# A nanobody against Acinetobacter DOPA 4,5-dioxygenase

The nanobody covers a patch of Acinetobacter DOPA 4,5-dioxygenase made of two helical stretches and neighbouring loops, where acidic side chains lie among nonpolar ones.

Target sequence: MNSRCQSMQYHAHIFFDLEDEQEIICLREHLLHIFPKRIFVGRLLNRAVGPLPKPMFQLEYENVDADYVHQMLSQECLGFSVLIHPILDHEIEAHTTYATWLGVPLELYLDKL

Starting nanobody: EVQLVESGGGLVQAGGSLRLSCAASGSNFGGSFNRWYRQAPGKQRELVASIFVRGPTFYVDSVKGRFTISRDNAENTLYLQMNSLKPEDTAVYYCWDAKVSRPGETYWGQGTQVTVSS

The two are predicted to dock like this:
């Protein structure tokens, strides 16, 4: 039997508007400081990419860290839209049914999954 | 109901200092992300400074080194210390709040006028 919770990976996307880029750089540097190295903090992407409708940076982490990361993001990324989703073969379900939004949800470009 | 009230604005000569305060009622600043904005006549409102939930601060380049944002959760007050004021700092200053308990909602103060004379 496959234990999806035990082996699951997550992505979290912290979205921002370009006018706030310098503020979000400050936030990203703070997250790099507080998260252990096993939690990957990606670089800023300053445009929409694939299904993602706005500039963002992302975190990548394992299920064992999910509760910790999600609690920290709900506090540290307050005021920003955050998409949290598992990595699943069925990508539309991962980004919809199994996704969680912090802040204001955004419309994803699901046709690009 | 959350209300934010700014105070401490006024007229000051260039090079002077002012300390703005923002008091919250109906709520507190525990679990808050806060910003100060300002709006000069005929201009769009602009971000001045931010303080994240756990305390890291951010300043726009035009005020960096001159302004300090801080928050006193025991007194439920947000501050902006403004030193070395310049005429271009003349604006209405607004307190802004986002709360963990109210995702997607933001709150604005009424604004306080800062006027810097040359």

Numbering runs sequentially along each chain and follows no antibody scheme. All structures and binding effects here are computed predictions, not measurements.

On the target, one helical stretch presents Gln22, Glu23, Cys26, Leu27 and His30. The other presents Gln75 and Glu76, followed by a loop bearing Leu78, Gly79 and Phe80. The nanobody's CDR2 spans both stretches, CDR1 reaches target Glu23 and the loop, and CDR3 meets target Leu78. Each step mutates the best design so far, called the parent, and is judged against it.

## Step 1: F33L

Carrying F33L, the modelled complex appears far less stable than the parent. In CDR1, binder Phe33 lays its ring against target Leu78, Gly79 and Phe80. The leucine variant cannot be placed reliably on the target, so its contacts are unknown, though a branched side chain may fit this loop poorly. Phe33 stays.

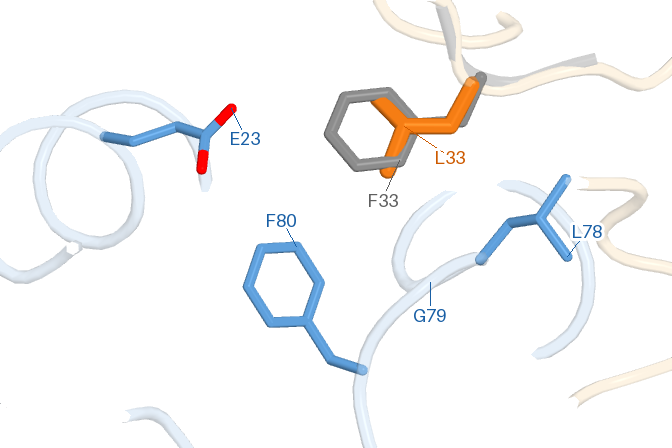
F33L laid onto the parent's pose, with the old side chain gray, the new one orange, and target Glu23, Leu78, Gly79 and Phe80 blue. In every panel, a dashed line is a polar contact in that particular model; the text goes by what most predictions agree on, which may be fewer bonds.

## Step 2: G104R

The G104R change is predicted to hurt binding severely. Binder Gly104, in CDR3, only grazes target Val104, and the arginine variant has no dependable pose. Glycine may matter here for its small size or the backbone shapes it allows. The mutation is dropped.

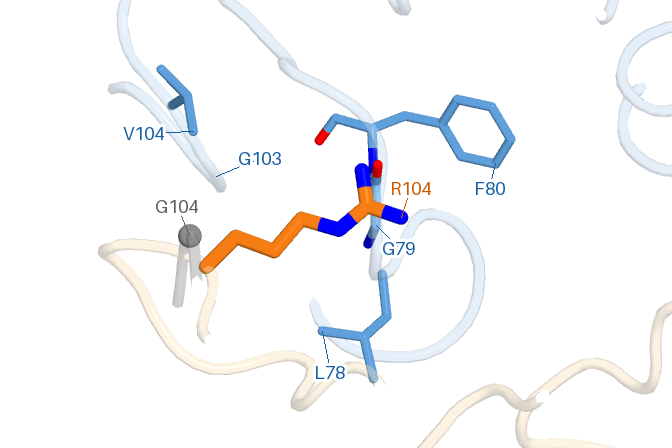
G104R laid onto the parent's pose, near target Leu78, Gly79, Phe80, Gly103 and Val104.

## Step 3: F33A and K99N

With F33A and K99N installed, the nanobody is expected to be an inferior binder. Its Ala33 keeps target Leu78 but gives up Gly79 and Phe80, while CDR3 position 99 brushes Leu78 as either lysine or asparagine. Binder Trp96 picks up target Gly79, and binder Ser50 loses its packing against target Glu23. The missing ring is a plausible cause, but this step cannot separate the mutations. Neither is kept.

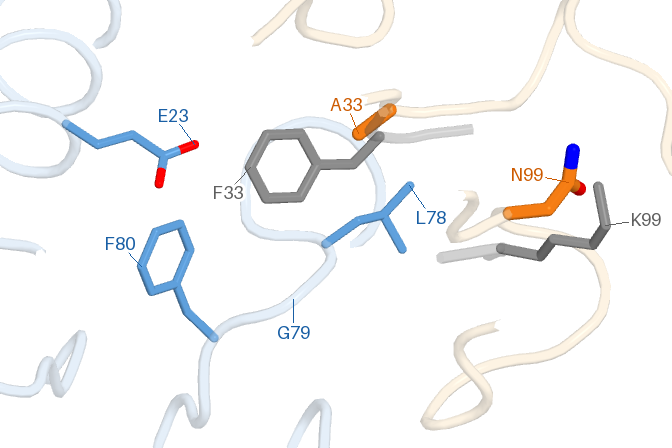
F33A and K99N with target Glu23, Leu78, Gly79 and Phe80.

## Step 4: S32T

The computed verdict on S32T is essentially unchanged binding. Serine and threonine at this CDR1 position both skim target Leu78, so the added methyl group seems to find little to cover. Binder Phe52 gains contact with target Cys26 without evident benefit. The parent stands.

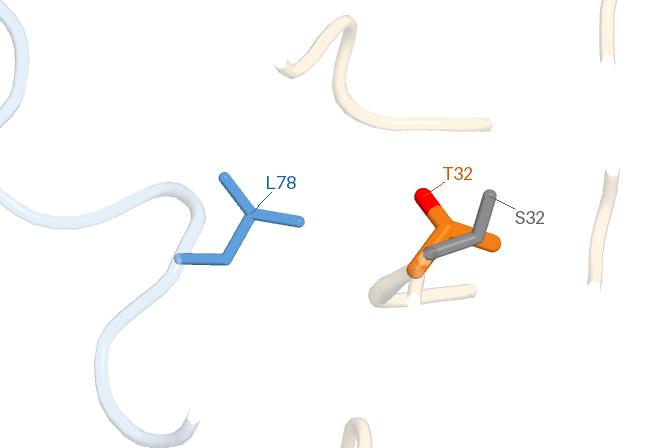
S32T beside target Leu78.

## Step 5: R35S

Here R35S sharply lowers predicted binding. Binder Arg35, in CDR1, forms a salt bridge with target Glu23. Serine has neither the charge nor the reach for that pairing, which may be why no trustworthy pose emerges. Arg35 is retained.

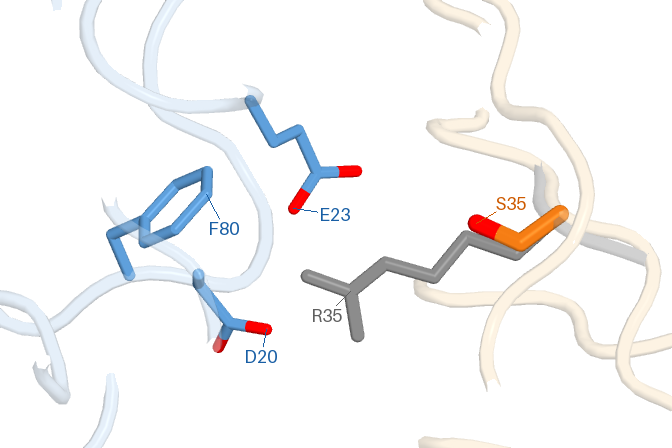
R35S laid onto the parent's pose, with target Asp20, Glu23 and Phe80.

## Step 6: V53L and A98V

Carrying V53L and A98V, the modelled complex appears more stable than the parent. In CDR3, Ala98 hardly reaches target Leu78 and Gly79, whereas the larger Val98 rests against both. In CDR2, Val53 sits against target Gln75 and Leu78, and Leu53 touches them more lightly. Better nonpolar cover of the loop by Val98 could explain the gain, although neither mutation is tested alone. Both pass into the new parent.

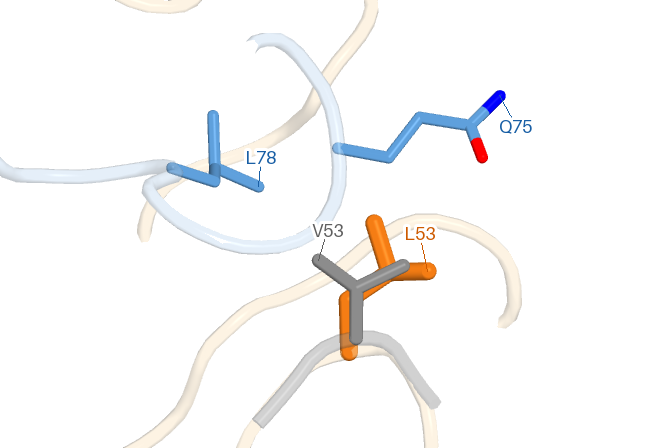
V53L with target Gln75 and Leu78.

## Step 7: F33L

The F33L change, made in the new parent, is predicted to hurt binding badly. Binder Phe33 here lies against target Leu78 and Phe80, and the leucine variant again lacks a reliable pose. The mutations from step 6 evidently do not compensate, and Phe33 remains.

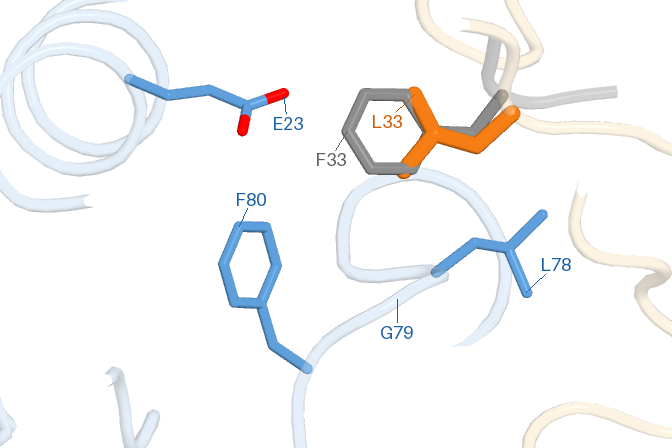
F33L with target Glu23, Leu78, Gly79 and Phe80.

## Step 8: R35Y

With R35Y installed, the nanobody is expected to bind far more weakly. Tyrosine is large and can form hydrogen bonds, but it cannot replace the salt bridge from binder Arg35 to target Glu23, and the variant's placement is uncertain. Alongside the serine result, this suggests that bulk is no substitute for positive charge. The parent is unchanged.

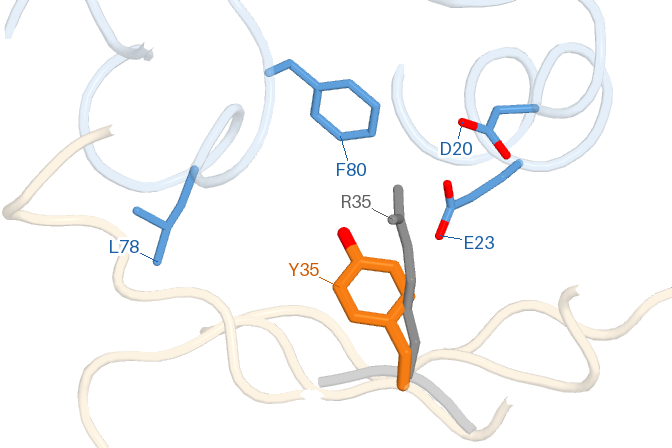
R35Y laid onto the parent's pose, with target Asp20, Glu23, Leu78 and Phe80.

## Step 9: P56L

The computed verdict on P56L is improved binding. Binder Pro56, in CDR2, meets only target His30, while Leu56 extends along the helix to Cys26 and Leu27 as well. Burying these nonpolar side chains is a likely source of the gain. Elsewhere, binder Arg35 adds a salt bridge to target Asp20, and binder Ser50 loses its packing against target Glu23. Leu56 is carried forward.

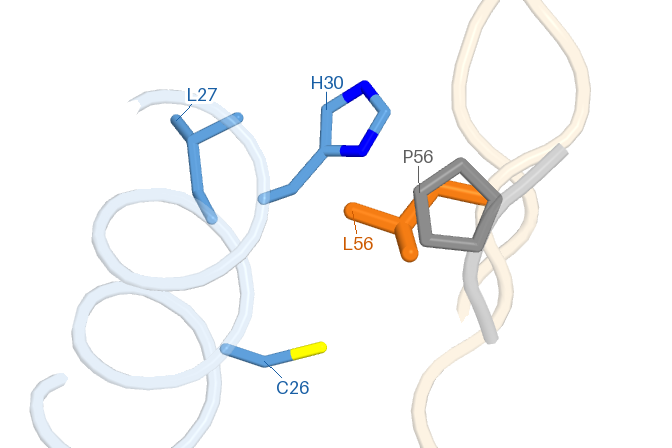
P56L with target Cys26, Leu27 and His30.

## Step 10: K99N

Here K99N keeps predicted binding about steady. Binder Lys99 has only a glancing contact with target Leu78, and Asn99 has no lasting contact at all. Binder Val100 takes over from Val98 against target Leu78, while binder Leu53 and Pro103 settle against target Gln75 and Gly103, respectively. The neutral result points to F33A as the liability in step 3, although the parent differs. Lys99 stays.

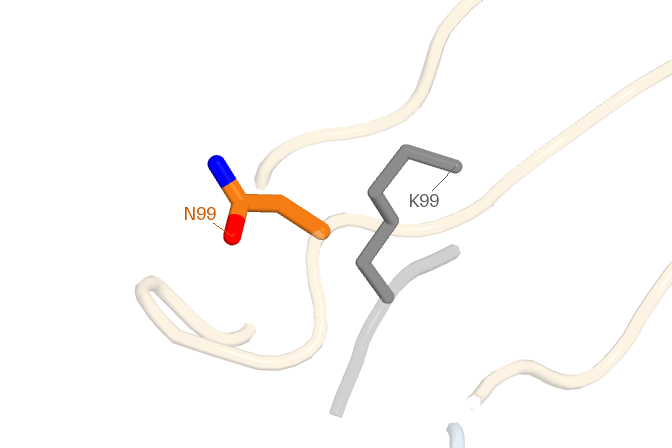
K99N, with the parent laid onto the new pose and no target residue close enough to draw.

## Step 11: F33L

Carrying F33L, this time alongside Leu56, the modelled complex appears far less stable than the parent. Binder Leu33 holds target Leu78 but loses Gly79 and Phe80, which Phe33 covers. Contacts at binder positions 53, 98, 100 and 103 rearrange as in the neutral step 10, so the penalty probably arises at position 33 itself. The mutation is discarded.

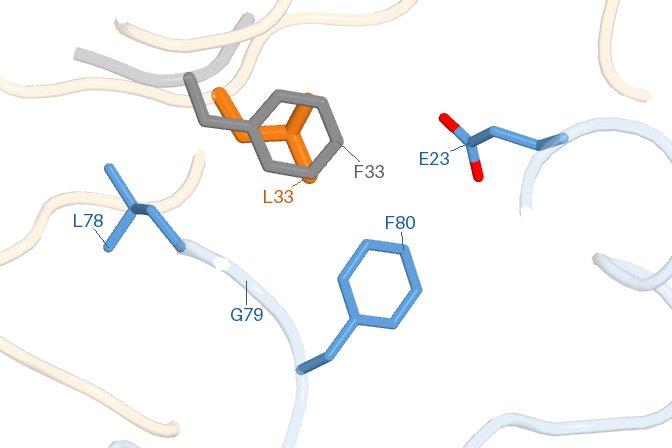
F33L beside target Glu23, Leu78, Gly79 and Phe80.

## Step 12: G104R

The G104R change, made in the current parent, is predicted to hurt binding greatly. Where binder Gly104 just brushes target Val104, Arg104 lies against target Asp17 and forms salt bridges with Asp17 and Asp20. However, the pose shifts: binder Phe33 comes off target Leu78 and Gly79, and framework Leu47 comes off target Glu23. The new charge pairs apparently do not repay the disturbed packing. Gly104 remains.

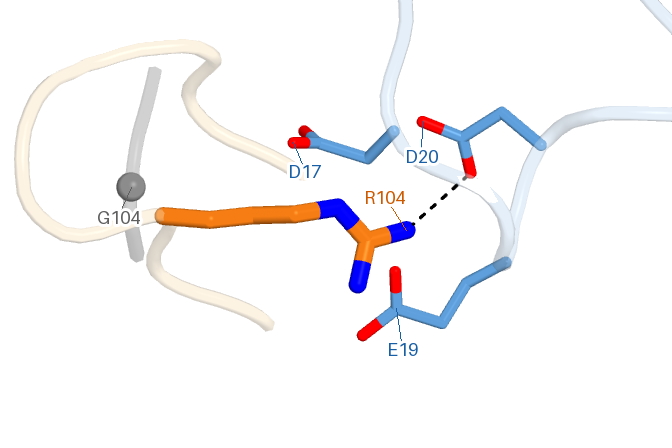
G104R, with the parent laid onto the new pose, near target Asp17, Glu19 and Asp20.

## Step 13: L56V

With L56V installed, the nanobody is expected to be a poorer binder. The shorter valine keeps target His30 but loses Cys26 and Leu27, leaving the same footprint as the original proline. Binder Leu53 replaces Arg54 in packing against target Gln75, and binder Val98 gains target Gly79. The three residues tried at position 56 suggest that reach along the helix matters. Leu56 is retained.

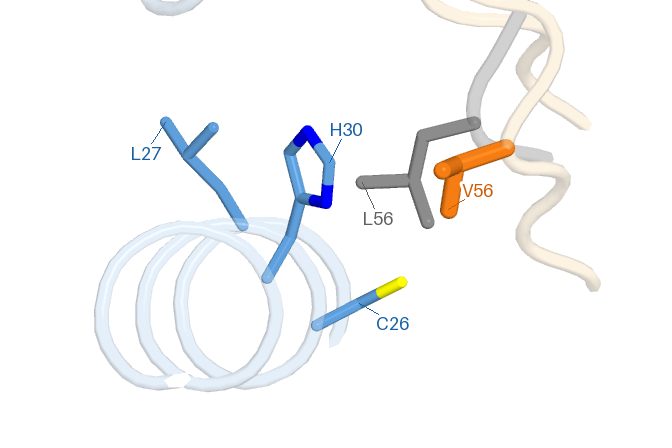
L56V with target Cys26, Leu27 and His30.

## Step 14: R35K

The computed verdict on R35K is reduced binding. Binder Arg35 pairs with both target Asp20 and Glu23, whereas Lys35 pairs only with Glu23. Keeping the charge may explain why the loss is milder than with serine or tyrosine, while arginine's broad guanidinium group seems better suited to these carboxylates. The parent stands.

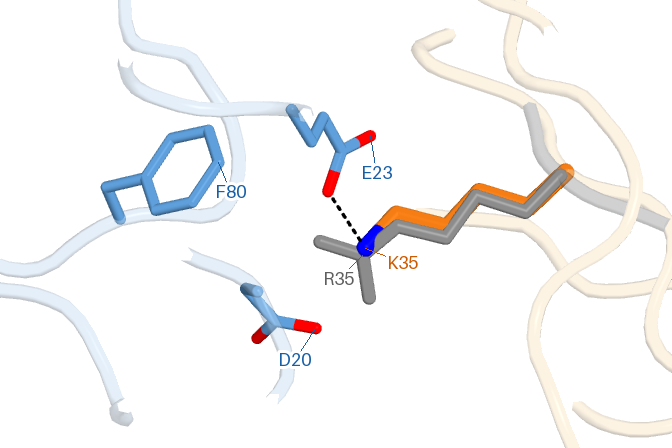
R35K with target Asp20, Glu23 and Phe80.

## Step 15: R54L

Here R54L raises predicted binding. Binder Arg54, in CDR2, lies against target Gln75 and Glu76, with a hydrogen bond to the first and a salt bridge to the second. Leu54 keeps the packing without either polar interaction, and binder Leu53 also closes onto Gln75. Those polar interactions may barely offset the cost of desolvating and ordering an arginine, but the contacts alone do not settle this. Leu54 joins the parent.

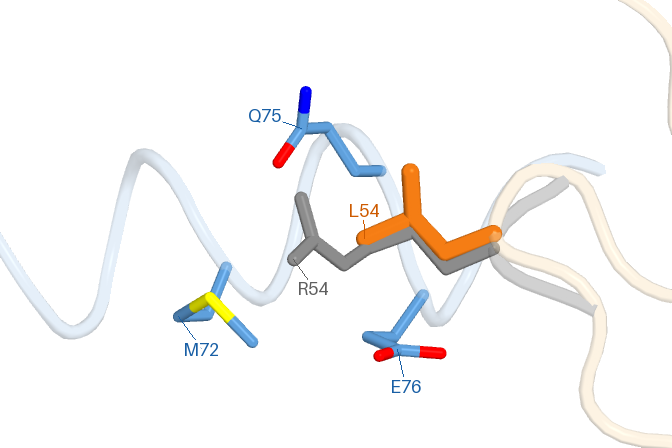
R54L with target Met72, Gln75 and Glu76.

## Step 16: R35E

Carrying R35E, the modelled complex appears far less stable than the parent. The mutation puts a negative charge where binder Arg35 bridges target Asp20 and Glu23, and no credible pose results. Lost attraction, probably compounded by repulsion, fits the other substitutions here. Arg35 stays.

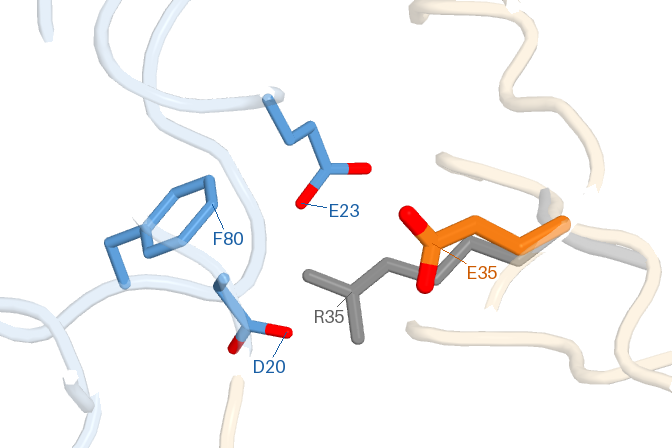
R35E laid onto the parent's pose, with target Asp20, Glu23 and Phe80.

## Step 17: F33M

The F33M change is predicted to be roughly neutral for binding. Binder Met33 keeps target Leu78 and loses Gly79 and Phe80, while binder Phe52 picks up Phe80 and binder Arg35 loses its bridge to target Asp20. Leucine and alanine also keep only Leu78, so this position's contacts do not explain the tolerance. Methionine's flexible, unbranched chain or the cover from Phe52 may help. The parent keeps Phe33.

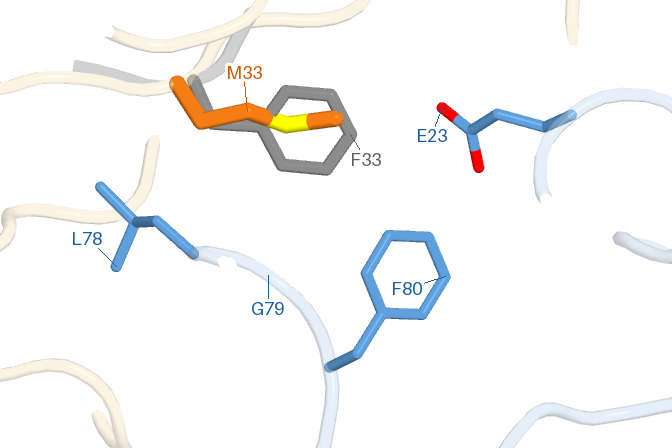
F33M with target Glu23, Leu78, Gly79 and Phe80.

## Step 18: G31D

With G31D installed, the nanobody is expected to be a roughly equivalent binder. This CDR1 position makes only faint contact with target Leu78 before and after, so the added charge probably sits outside the working interface. The mutation is not adopted.

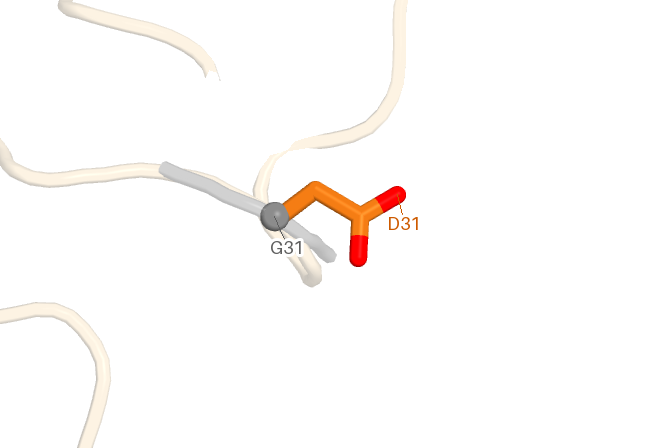
G31D, with no target residue close enough to draw.

## The resulting design

The best design is the one from step 15. It carries V53L, R54L, P56L and A98V, has a confidently modelled interface, and is predicted to bind far better than the starting nanobody.

Final sequence: EVQLVESGGGLVQAGGSLRLSCAASGSNFGGSFNRWYRQAPGKQRELVASIFLLGLTFYVDSVKGRFTISRDNAENTLYLQMNSLKPEDTAVYYCWDVKVSRPGETYWGQGTQVTVSS

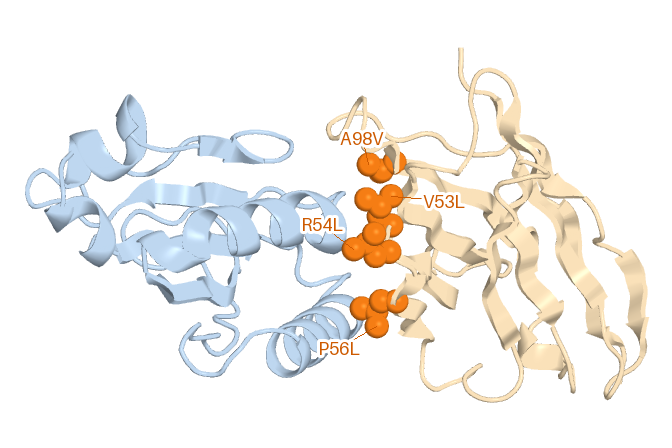
The whole final complex, with the target pale blue, the binder pale orange, and side chains that differ from the start as orange spheres.

## What this target wants from a binder

The predictions favor arginine at binder position 35, facing target Glu23 and Asp20, and phenylalanine at position 33, over target Leu78, Gly79 and Phe80. Methionine is tolerated at 33 in the one parent where it is tried. Binder Leu47, Ser50, Phe52 and Phe58 also surround target Glu23, but their importance is untested.

Around that core, the predictions favor nonpolar side chains with enough reach: leucine at binder position 56 for target Cys26, Leu27 and His30, leucine at 54 for target Gln75 and Glu76, and the binder pair Leu53 and Val98 near target Leu78. The mutations tried at binder positions 31, 32 and 99 make little difference.

The predictions argue against replacing binder Arg35, even with lysine, against leucine and probably alanine at 33, and against shortening Leu56 to valine. They also disfavor arginine in place of binder Gly104, where new salt bridges come with a shifted pose and lost packing at the core.